Stepwise substitution of a minibinder against a bacterial carrier domain

The target was a carrier domain-containing protein from Eubacteriales Family XIII Incertae Sedis, represented by this sequence: MTHEEVFQYLLKTVHNCMPDLDVSRFDRDTRFVDTNIDSMGFMLILSKIEGNTGVHVPETEWPGIQTFGEAADAIARHMES

The starting design was a 73-residue minibinder: LYHRVKAAGITEAQIDDFAALLGELREFNRSGSDDRGRYQSIVRRLRAAKRRAGVKSRDLFFALVAVARERTQ

A model of the two together, with the target as the first chain:
């Protein structure tokens, strides 16, 4: 999957996990801290993606993931070689 | 980073319990199961583990990071 495809998949997953959250205004620069997604929400959403895709984003990378674009890029890197 | 975890009052056993529940959630999601009862049980146990530890979600987040950094080979 391309990084853009992973980003769209991430938004879909966020919506599925939090149906009341409107993701249509989110872009790659949207920060998690500027949303209603807290650290627990982040971990639940990431675990869903990891389970569905089979990738693992190591916890050591989590502090560097501040925007949705950064999250999508991290996931996409772990899907690629 | 470990001193922040100790100051929050969370133990390594509590961090390991939470990490194990996240692992269960990943395995559940990978299985493709639609067992909503099991999913809800795992999420409920994750929230209960955080509540019993008496910490904020951010504290658990960084505790998991700290343990992973120590255990990275």
């Amino acid at each position: 999957m391309t990084h853009e495809e992973v980003f769209q998949y991430l938004l879909k997953t966020v919506h599925n996990c939090m149906p009341d959250l409107d993701v249509s205004r989110f872009d790659r620069d949207t920060r998690f801290v500027d949303t209603n997604i807290d650290s627990m929400g982040f971990m639940l959403i990431l675990s869903k993606i990891e389970g569905n895709t089979g990738v693992h984003v190591p916890e050591t990378e989590w502090p560097g993931i501040q925007t949705f674009g950064e999250a999508a890029d991290a996931i996409a890197r772990h899907m690629e070689s | 980073l470990y001193h922040r975890v100790k100051a929050a009052g969370i133990t390594e056993a509590q961090i390991d319990d939470f990490a194990a529940l996240l692992g269960e959630l990943r395995e559940f999601n990978r299985s493709g199961s639609d067992d909503r009862g099991r999913y809800q049980s795992i999420v409920r146990r994750l929230r209960a583990a955080k509540r019993r530890a008496g910490v904020k979600s951010r504290d658990l987040f960084f505790a998991l990071v700290a343990v992973a950094r120590e255990r990275t080979q």

The site centered on a target helix that presented Met40, Phe42 and Met43, followed by the more polar Ser47, Lys48 and Glu50, with Trp62 and Pro63 nearby. Helix 2 of the binder lay along this helix, while helix 4 reached the tryptophan and proline. All structures and binding outcomes below were computed, and none was measured. Each mutant was made from, and compared with, the best design so far, called the incumbent.

Within the binder, Ala48→Asp left the predicted affinity essentially unaltered. This helix 3 position made no lasting contact with the target as either alanine or aspartate, so the added negative charge presumably had nothing to pair with or disturb. The starting design remained the incumbent.

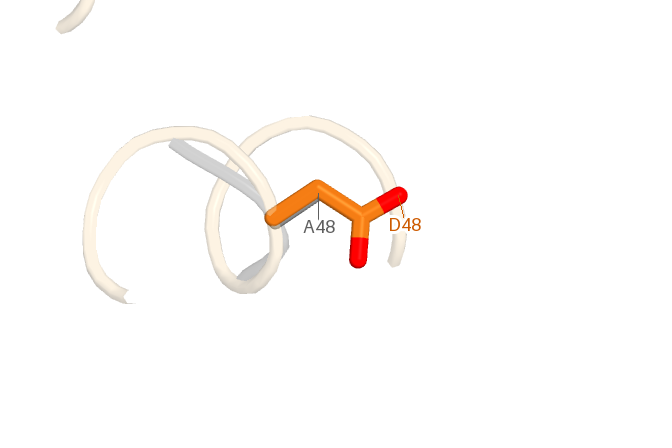
The binder's Ala48→Asp substitution, with the old side chain in gray and the new in orange; target residues, blue in the close-ups, are too distant to appear here. In every panel, a dashed line is a polar contact in that particular model; some don't hold up in repeat predictions, and the text doesn't count them.

The Leu25→Ile mutant was predicted to bind more weakly than the incumbent. In helix 2, leucine had rested against the target's Ser47, whereas isoleucine met its Leu44. The binder's Asn29 gained hydrogen bonds to target Ser47 and Lys48 but left Gly51, and the binder's Phe18 lost its packing against target Met40 and Met43. Isoleucine branches next to the backbone, which may have changed how the helix sat and cost more in nonpolar contact than the hydrogen bonds returned. Leucine was retained.

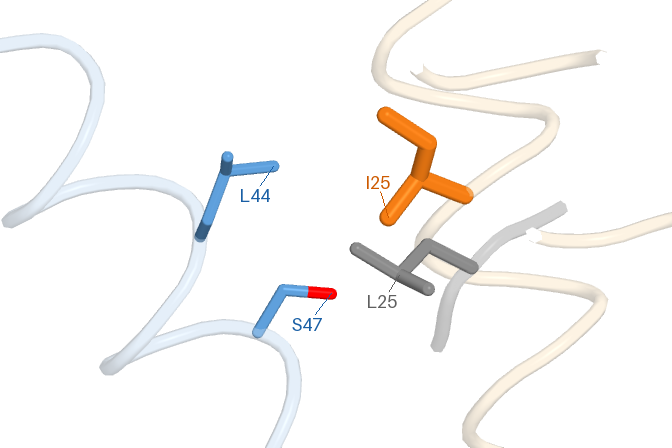
Leu25→Ile beside Leu44 and Ser47 of the target.

After Arg26→Asn, the binder was expected to hold the target far more loosely than the incumbent did. The helix 2 arginine had lain against the target's Ser47 and Glu50 and formed a salt bridge with the glutamate. With asparagine, the binder could not be placed reliably. A short, neutral amide offers neither the reach nor the charge of arginine, suggesting that this ion pair helped to locate the helix. The mutant was discarded.

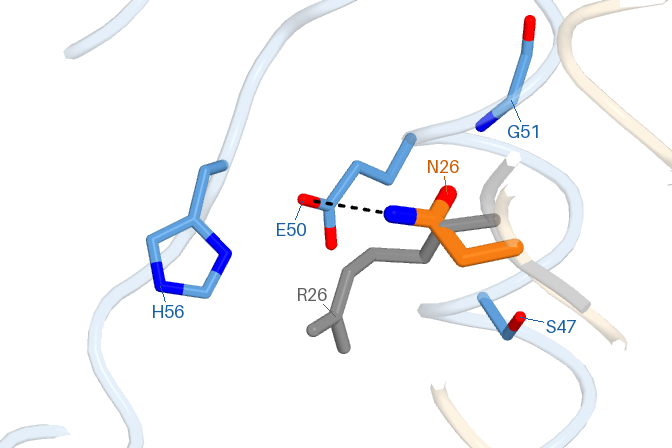
Arg26→Asn with the target's Ser47, Glu50, Gly51 and His56.

According to the model, Leu46→Ala probably left recognition of the target intact. This helix 3 leucine only grazed the target's Met40 and Leu44, and alanine still brushed Met40, while the binder's Leu25 picked up contact with target Leu44. In this pose there was apparently little packing to lose by shortening the side chain. The substitution was not adopted.

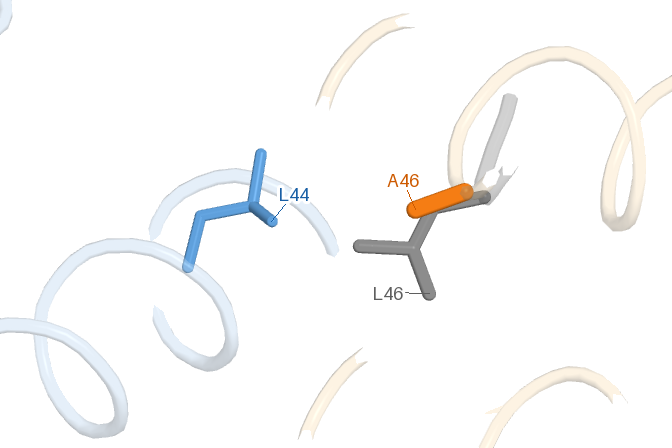
Leu46→Ala near the target's Leu44.

The Phe18→His substitution greatly decreased the binder's predicted affinity. Phenylalanine in helix 2 had nestled against the target's Met40 and Met43, and the mutant had no well-defined binding arrangement. Histidine is also aromatic, but it is smaller and more polar, and probably made a poor partner for the methionines. Phenylalanine stayed.

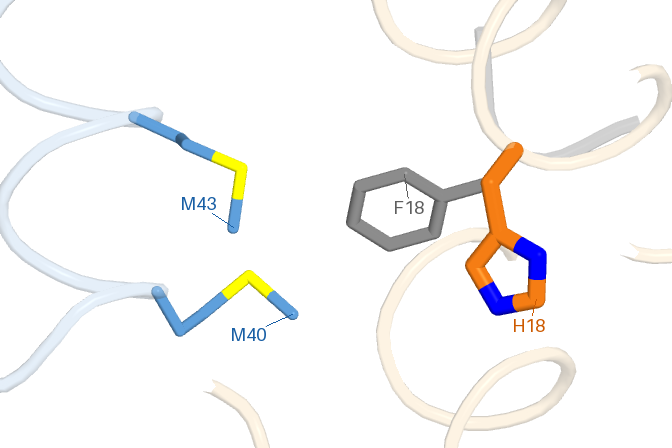
Phe18→His with Met40 and Met43 of the target.

For the Asn29→Asp mutant, computed binding was weaker than that of the incumbent. The helix 2 asparagine had donated a hydrogen bond to the backbone of target Ser47 while touching Lys48 and Gly51. Aspartate kept those neighbors and formed a salt bridge with Lys48, but the backbone bond disappeared, as did the contact of binder Leu25 with target Ser47. A carboxylate cannot donate to a backbone carbonyl, and the new ion pair seemingly did not compensate. Asparagine was kept.

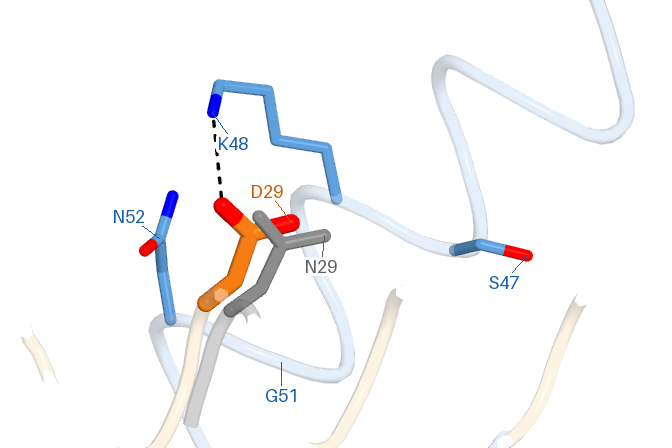
Asn29→Asp among the target's Ser47, Lys48, Gly51 and Asn52.

With Leu64→Met, the modelled binder gripped the target more loosely than the incumbent did. Both side chains, projecting from helix 4, leaned on the target's Trp62, so the contacts did not explain the difference. Methionine's greater flexibility was one possible cost. The incumbent stood.

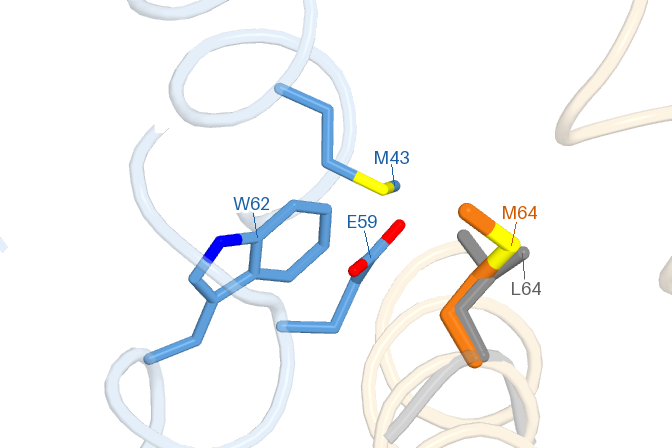
Leu64→Met with the target's Met43, Glu59 and Trp62.

The model indicated that Glu27→Ala enhanced recognition of the target. Neither residue at this helix 2 position touched the target consistently, but its neighbors adjusted. The binder's Leu25 reached target Leu44, and its Arg26 gained hydrogen bonds to target His56 and the backbone of Val57. Meanwhile, binder Asn29 and Arg30 drew back from target Gly51, and binder Phe61 from target Met43. The benefit was presumably indirect: alanine favors helices, and removing a negative charge may have freed the adjacent arginine. This mutant became the incumbent.

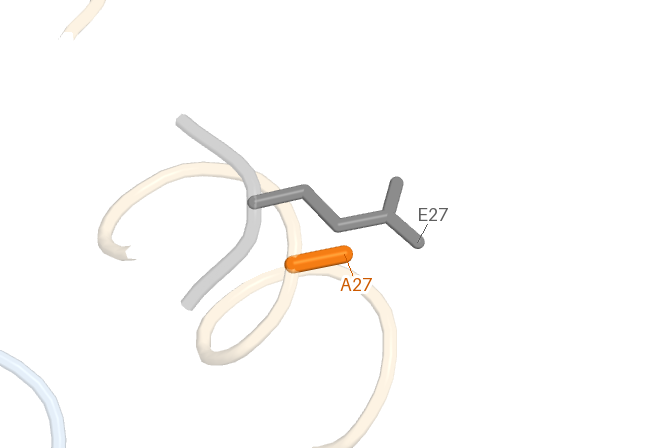
Glu27→Ala, with no target residue near enough to be drawn.

In that new background, Ser57→Asp greatly increased the predicted affinity. The serine, in the loop before helix 4, had touched the target's Ser39, whereas aspartate made no persistent target contact. Instead the binder shifted, engaging more of helix 3. Its Leu46 and Arg47 settled against target Met40, and Arg47 formed a salt bridge with target Asp38. In exchange, binder Phe18 left Met40, and Arg26 gave up its recently acquired hydrogen bonds.

An aspartate just before a helix can cap its first turn, and this one may also have been disfavored near the target's Asp38. Either effect could have encouraged the move, although neither was established. Glu27→Ala + Ser57→Asp was carried forward as the incumbent.

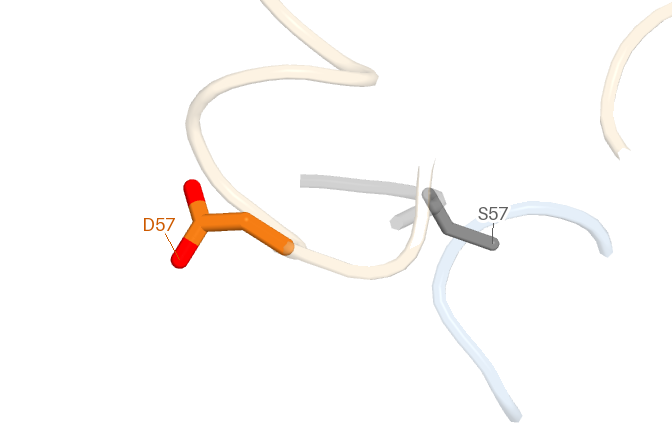
Ser57→Asp, with the previous binder superimposed on the new pose and no target residue close enough to show.

Predicted binding of the Ala66→Ile mutant was on par with that of the incumbent. Alanine in helix 4 touched the target's Glu59, and the larger isoleucine reached Thr60 as well. Binder Arg58 gained a hydrogen bond to the backbone of target Trp62, while binder Asp59 parted from target Pro63. Extra nonpolar bulk apparently earned little against these polar residues, and it was not taken up.

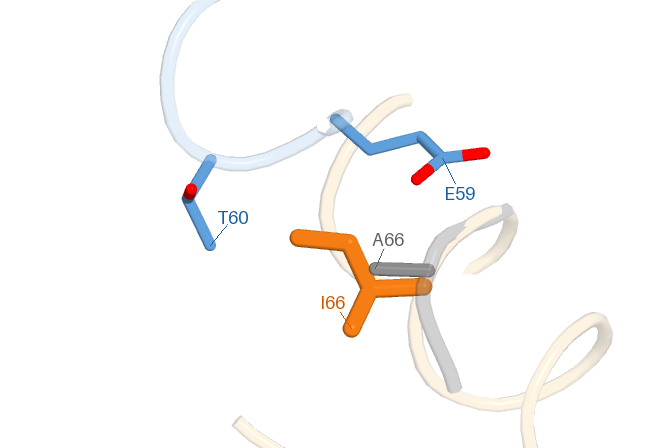
Ala66→Ile beside the target's Glu59 and Thr60.

After Arg47→Thr, the binder's computed hold on the target was far looser than the incumbent's. The helix 3 arginine had paired with target Asp38 and lain against Met40. Threonine lost the salt bridge and scarcely reached the methionine, and binder Asp59 also lost contact with target Pro63. Arginine probably suited this spot because it combines a charged tip with a long, partly nonpolar stem. It was retained.

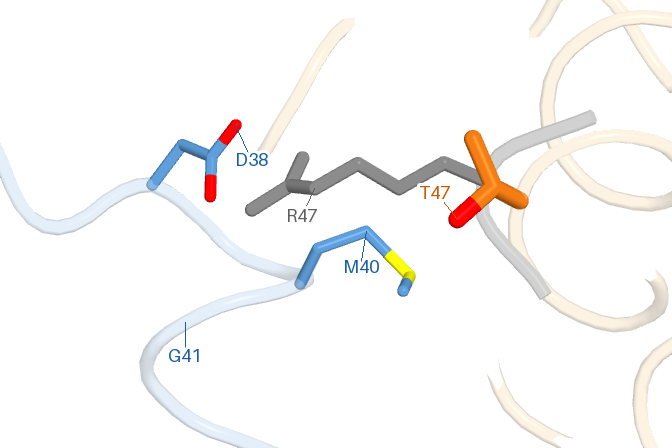
Arg47→Thr with Asp38, Met40 and Gly41 of the target.

By the model's estimate, Phe62→Leu severely impaired recognition. In the incumbent, this helix 4 ring sat among the target's Ser39, Phe42, Trp62 and Pro63, of which leucine touched only Pro63. The pose shifted, bringing binder Leu22 onto target Trp62 and restoring the bonds from binder Arg26 to target His56 and Val57. However, the binder's Arg47 lost its salt bridge, and its Asn29 and Arg58 lost hydrogen bonds to the target backbone at Ser47 and Ile65, respectively. The broad aromatic ring appeared to anchor the whole arrangement, and it was left in place.

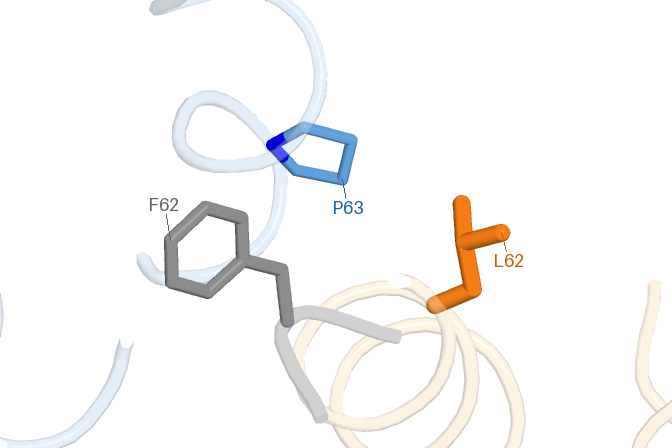
Phe62→Leu near the target's Pro63, with the previous binder overlaid on the new pose.

The Arg30→His substitution made no appreciable difference to predicted affinity. Arginine in helix 2 only skimmed the target's Gly51, while histidine lay more closely against it. Glycine has no side chain to engage, which may be why the closer approach brought no advantage. The incumbent was unchanged.

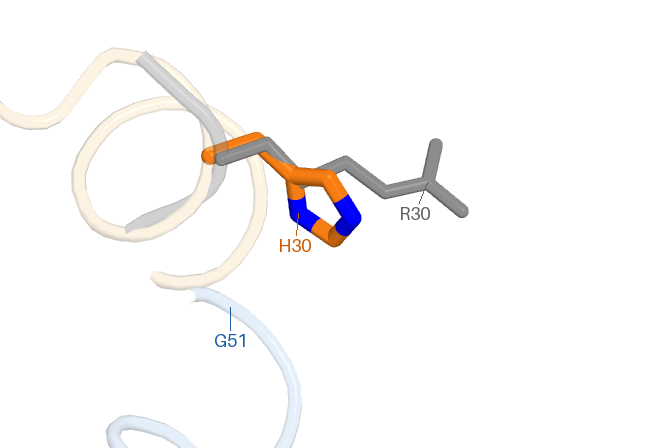
Arg30→His beside the target's Gly51.

The Leu25→Met mutant was expected to bind about as well as the incumbent. Methionine reproduced leucine's contacts with target Met43, Leu44 and Ser47, and binder Arg58 added a hydrogen bond to the backbone of target Trp62. Together with the isoleucine result, obtained in the earlier pose, this suggested a preference for nonpolar side chains without a branch next to the backbone. Leucine remained.

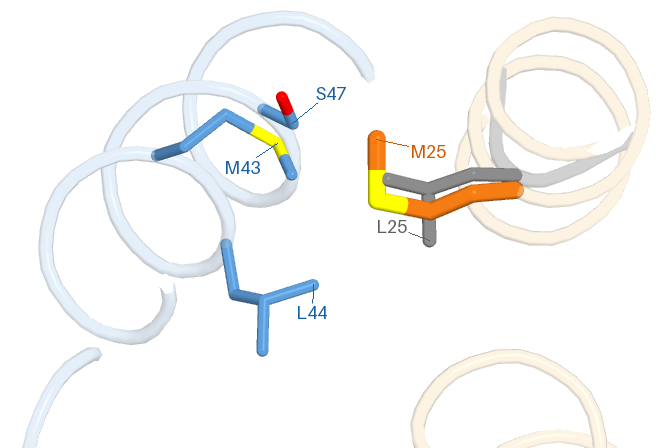
Leu25→Met with the target's Met43, Leu44 and Ser47.

Following Leu46→Met, the binder was predicted to hold on much more loosely than the incumbent did. Methionine still met the target's Met40, but the pose moved. Binder Phe18, Leu22 and Arg26 gained contacts with target Met40, Trp62 and His56, respectively. Against this, binder Asn29 lost its bond to the target backbone, Arg47 its salt bridge, and Lys50 its packing on target Met40.

These changes resembled those after Phe62→Leu. Alanine had been tolerated at position 46 when it lay at the margin of the interface. With helix 3 now engaged, a longer side chain may have been hard to accommodate. The mutant was set aside.

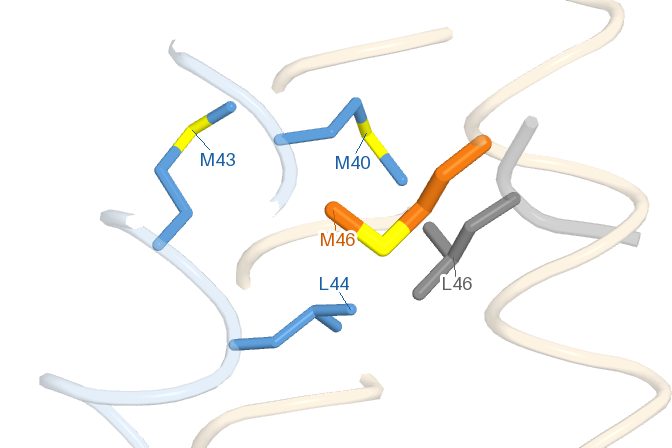
Leu46→Met with the target's Met40, Met43 and Leu44, the previous binder being superimposed on the new pose.

In the model, Arg30→Met probably preserved recognition of the target. Like arginine, methionine made only glancing contact with target Gly51. Binder Arg36 and Arg58 gained hydrogen bonds to the target backbone at Asn16 and Trp62, respectively, while binder Leu25 slipped off target Ser47. As with histidine, the position seemed to contribute little, and the substitution was not kept.

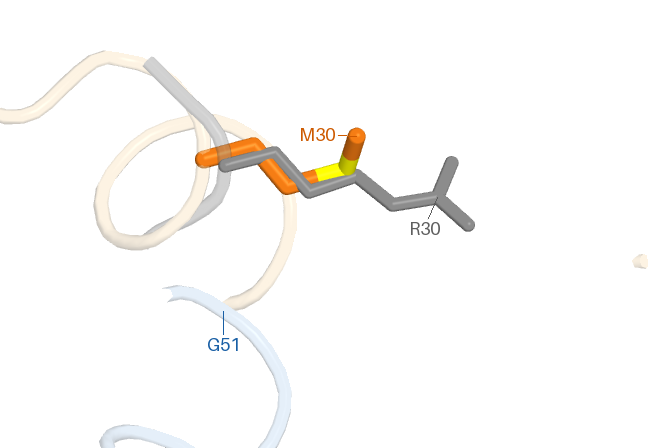
Arg30→Met near Gly51 of the target.

The Asn29→Gln substitution sharply lowered the predicted affinity. In the incumbent, asparagine hydrogen-bonded to the backbone of target Ser47 and to Lys48, against which it also rested. The mutant yielded no dependable placement on the target. Glutamine carries the same amide on a chain one carbon longer, so this result and the earlier aspartate together implied a need for both a hydrogen-bond donor and a particular reach. Asparagine was retained.

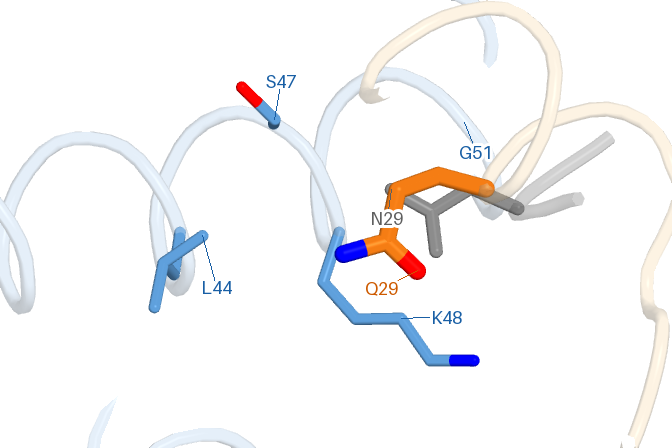
Asn29→Gln among the target's Leu44, Ser47, Lys48 and Gly51.

The best design overall was therefore Glu27→Ala + Ser57→Asp, which had a confidently modelled interface and was predicted to bind far better than the starting design. Its sequence was: LYHRVKAAGITEAQIDDFAALLGELRAFNRSGSDDRGRYQSIVRRLRAAKRRAGVKDRDLFFALVAVARERTQ

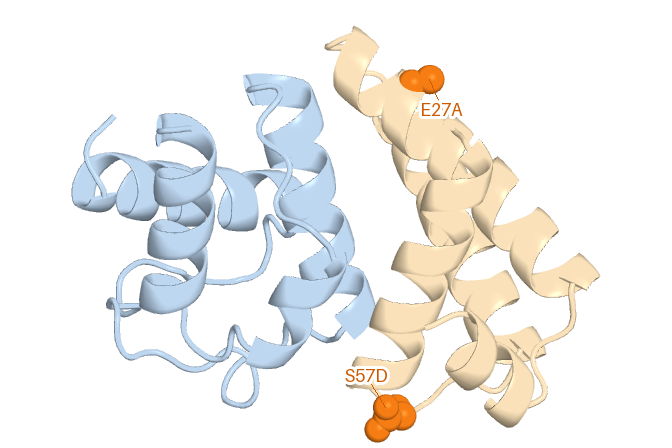
The final complex, with the target in pale blue, the binder in pale orange, and the side chains introduced by Glu27→Ala + Ser57→Asp as orange spheres.

Taken together, the predictions favored a binder that covered the target's nonpolar patch with closely fitted side chains. These included an aromatic ring at binder position 62 against target Phe42, Trp62 and Pro63, leucine at 46 against target Met40, and leucine or methionine at 25 against target Met43 and Leu44. The binder's Leu22, Val43, Phe61 and Val65 completed this cover but were not varied.

Around the patch, the predictions favored arginines at binder positions 26 and 47, paired with target Glu50 and Asp38, and asparagine at 29, bonded to the backbone of target Ser47. The binder's Arg58 and Arg69 supplied further polar links that went untested. Alanine at 27 and aspartate at 57 were preferred although neither steadily touched the target, whereas positions 30, 48 and 66 were indifferent to the substitutions tried. The changes to avoid were short, neutral residues at 26 or 47, altered length or charge at 29, loss of the ring at 62 and methionine at 46, along with histidine at 18, isoleucine at 25 and methionine at 64, which were tested only in the starting design.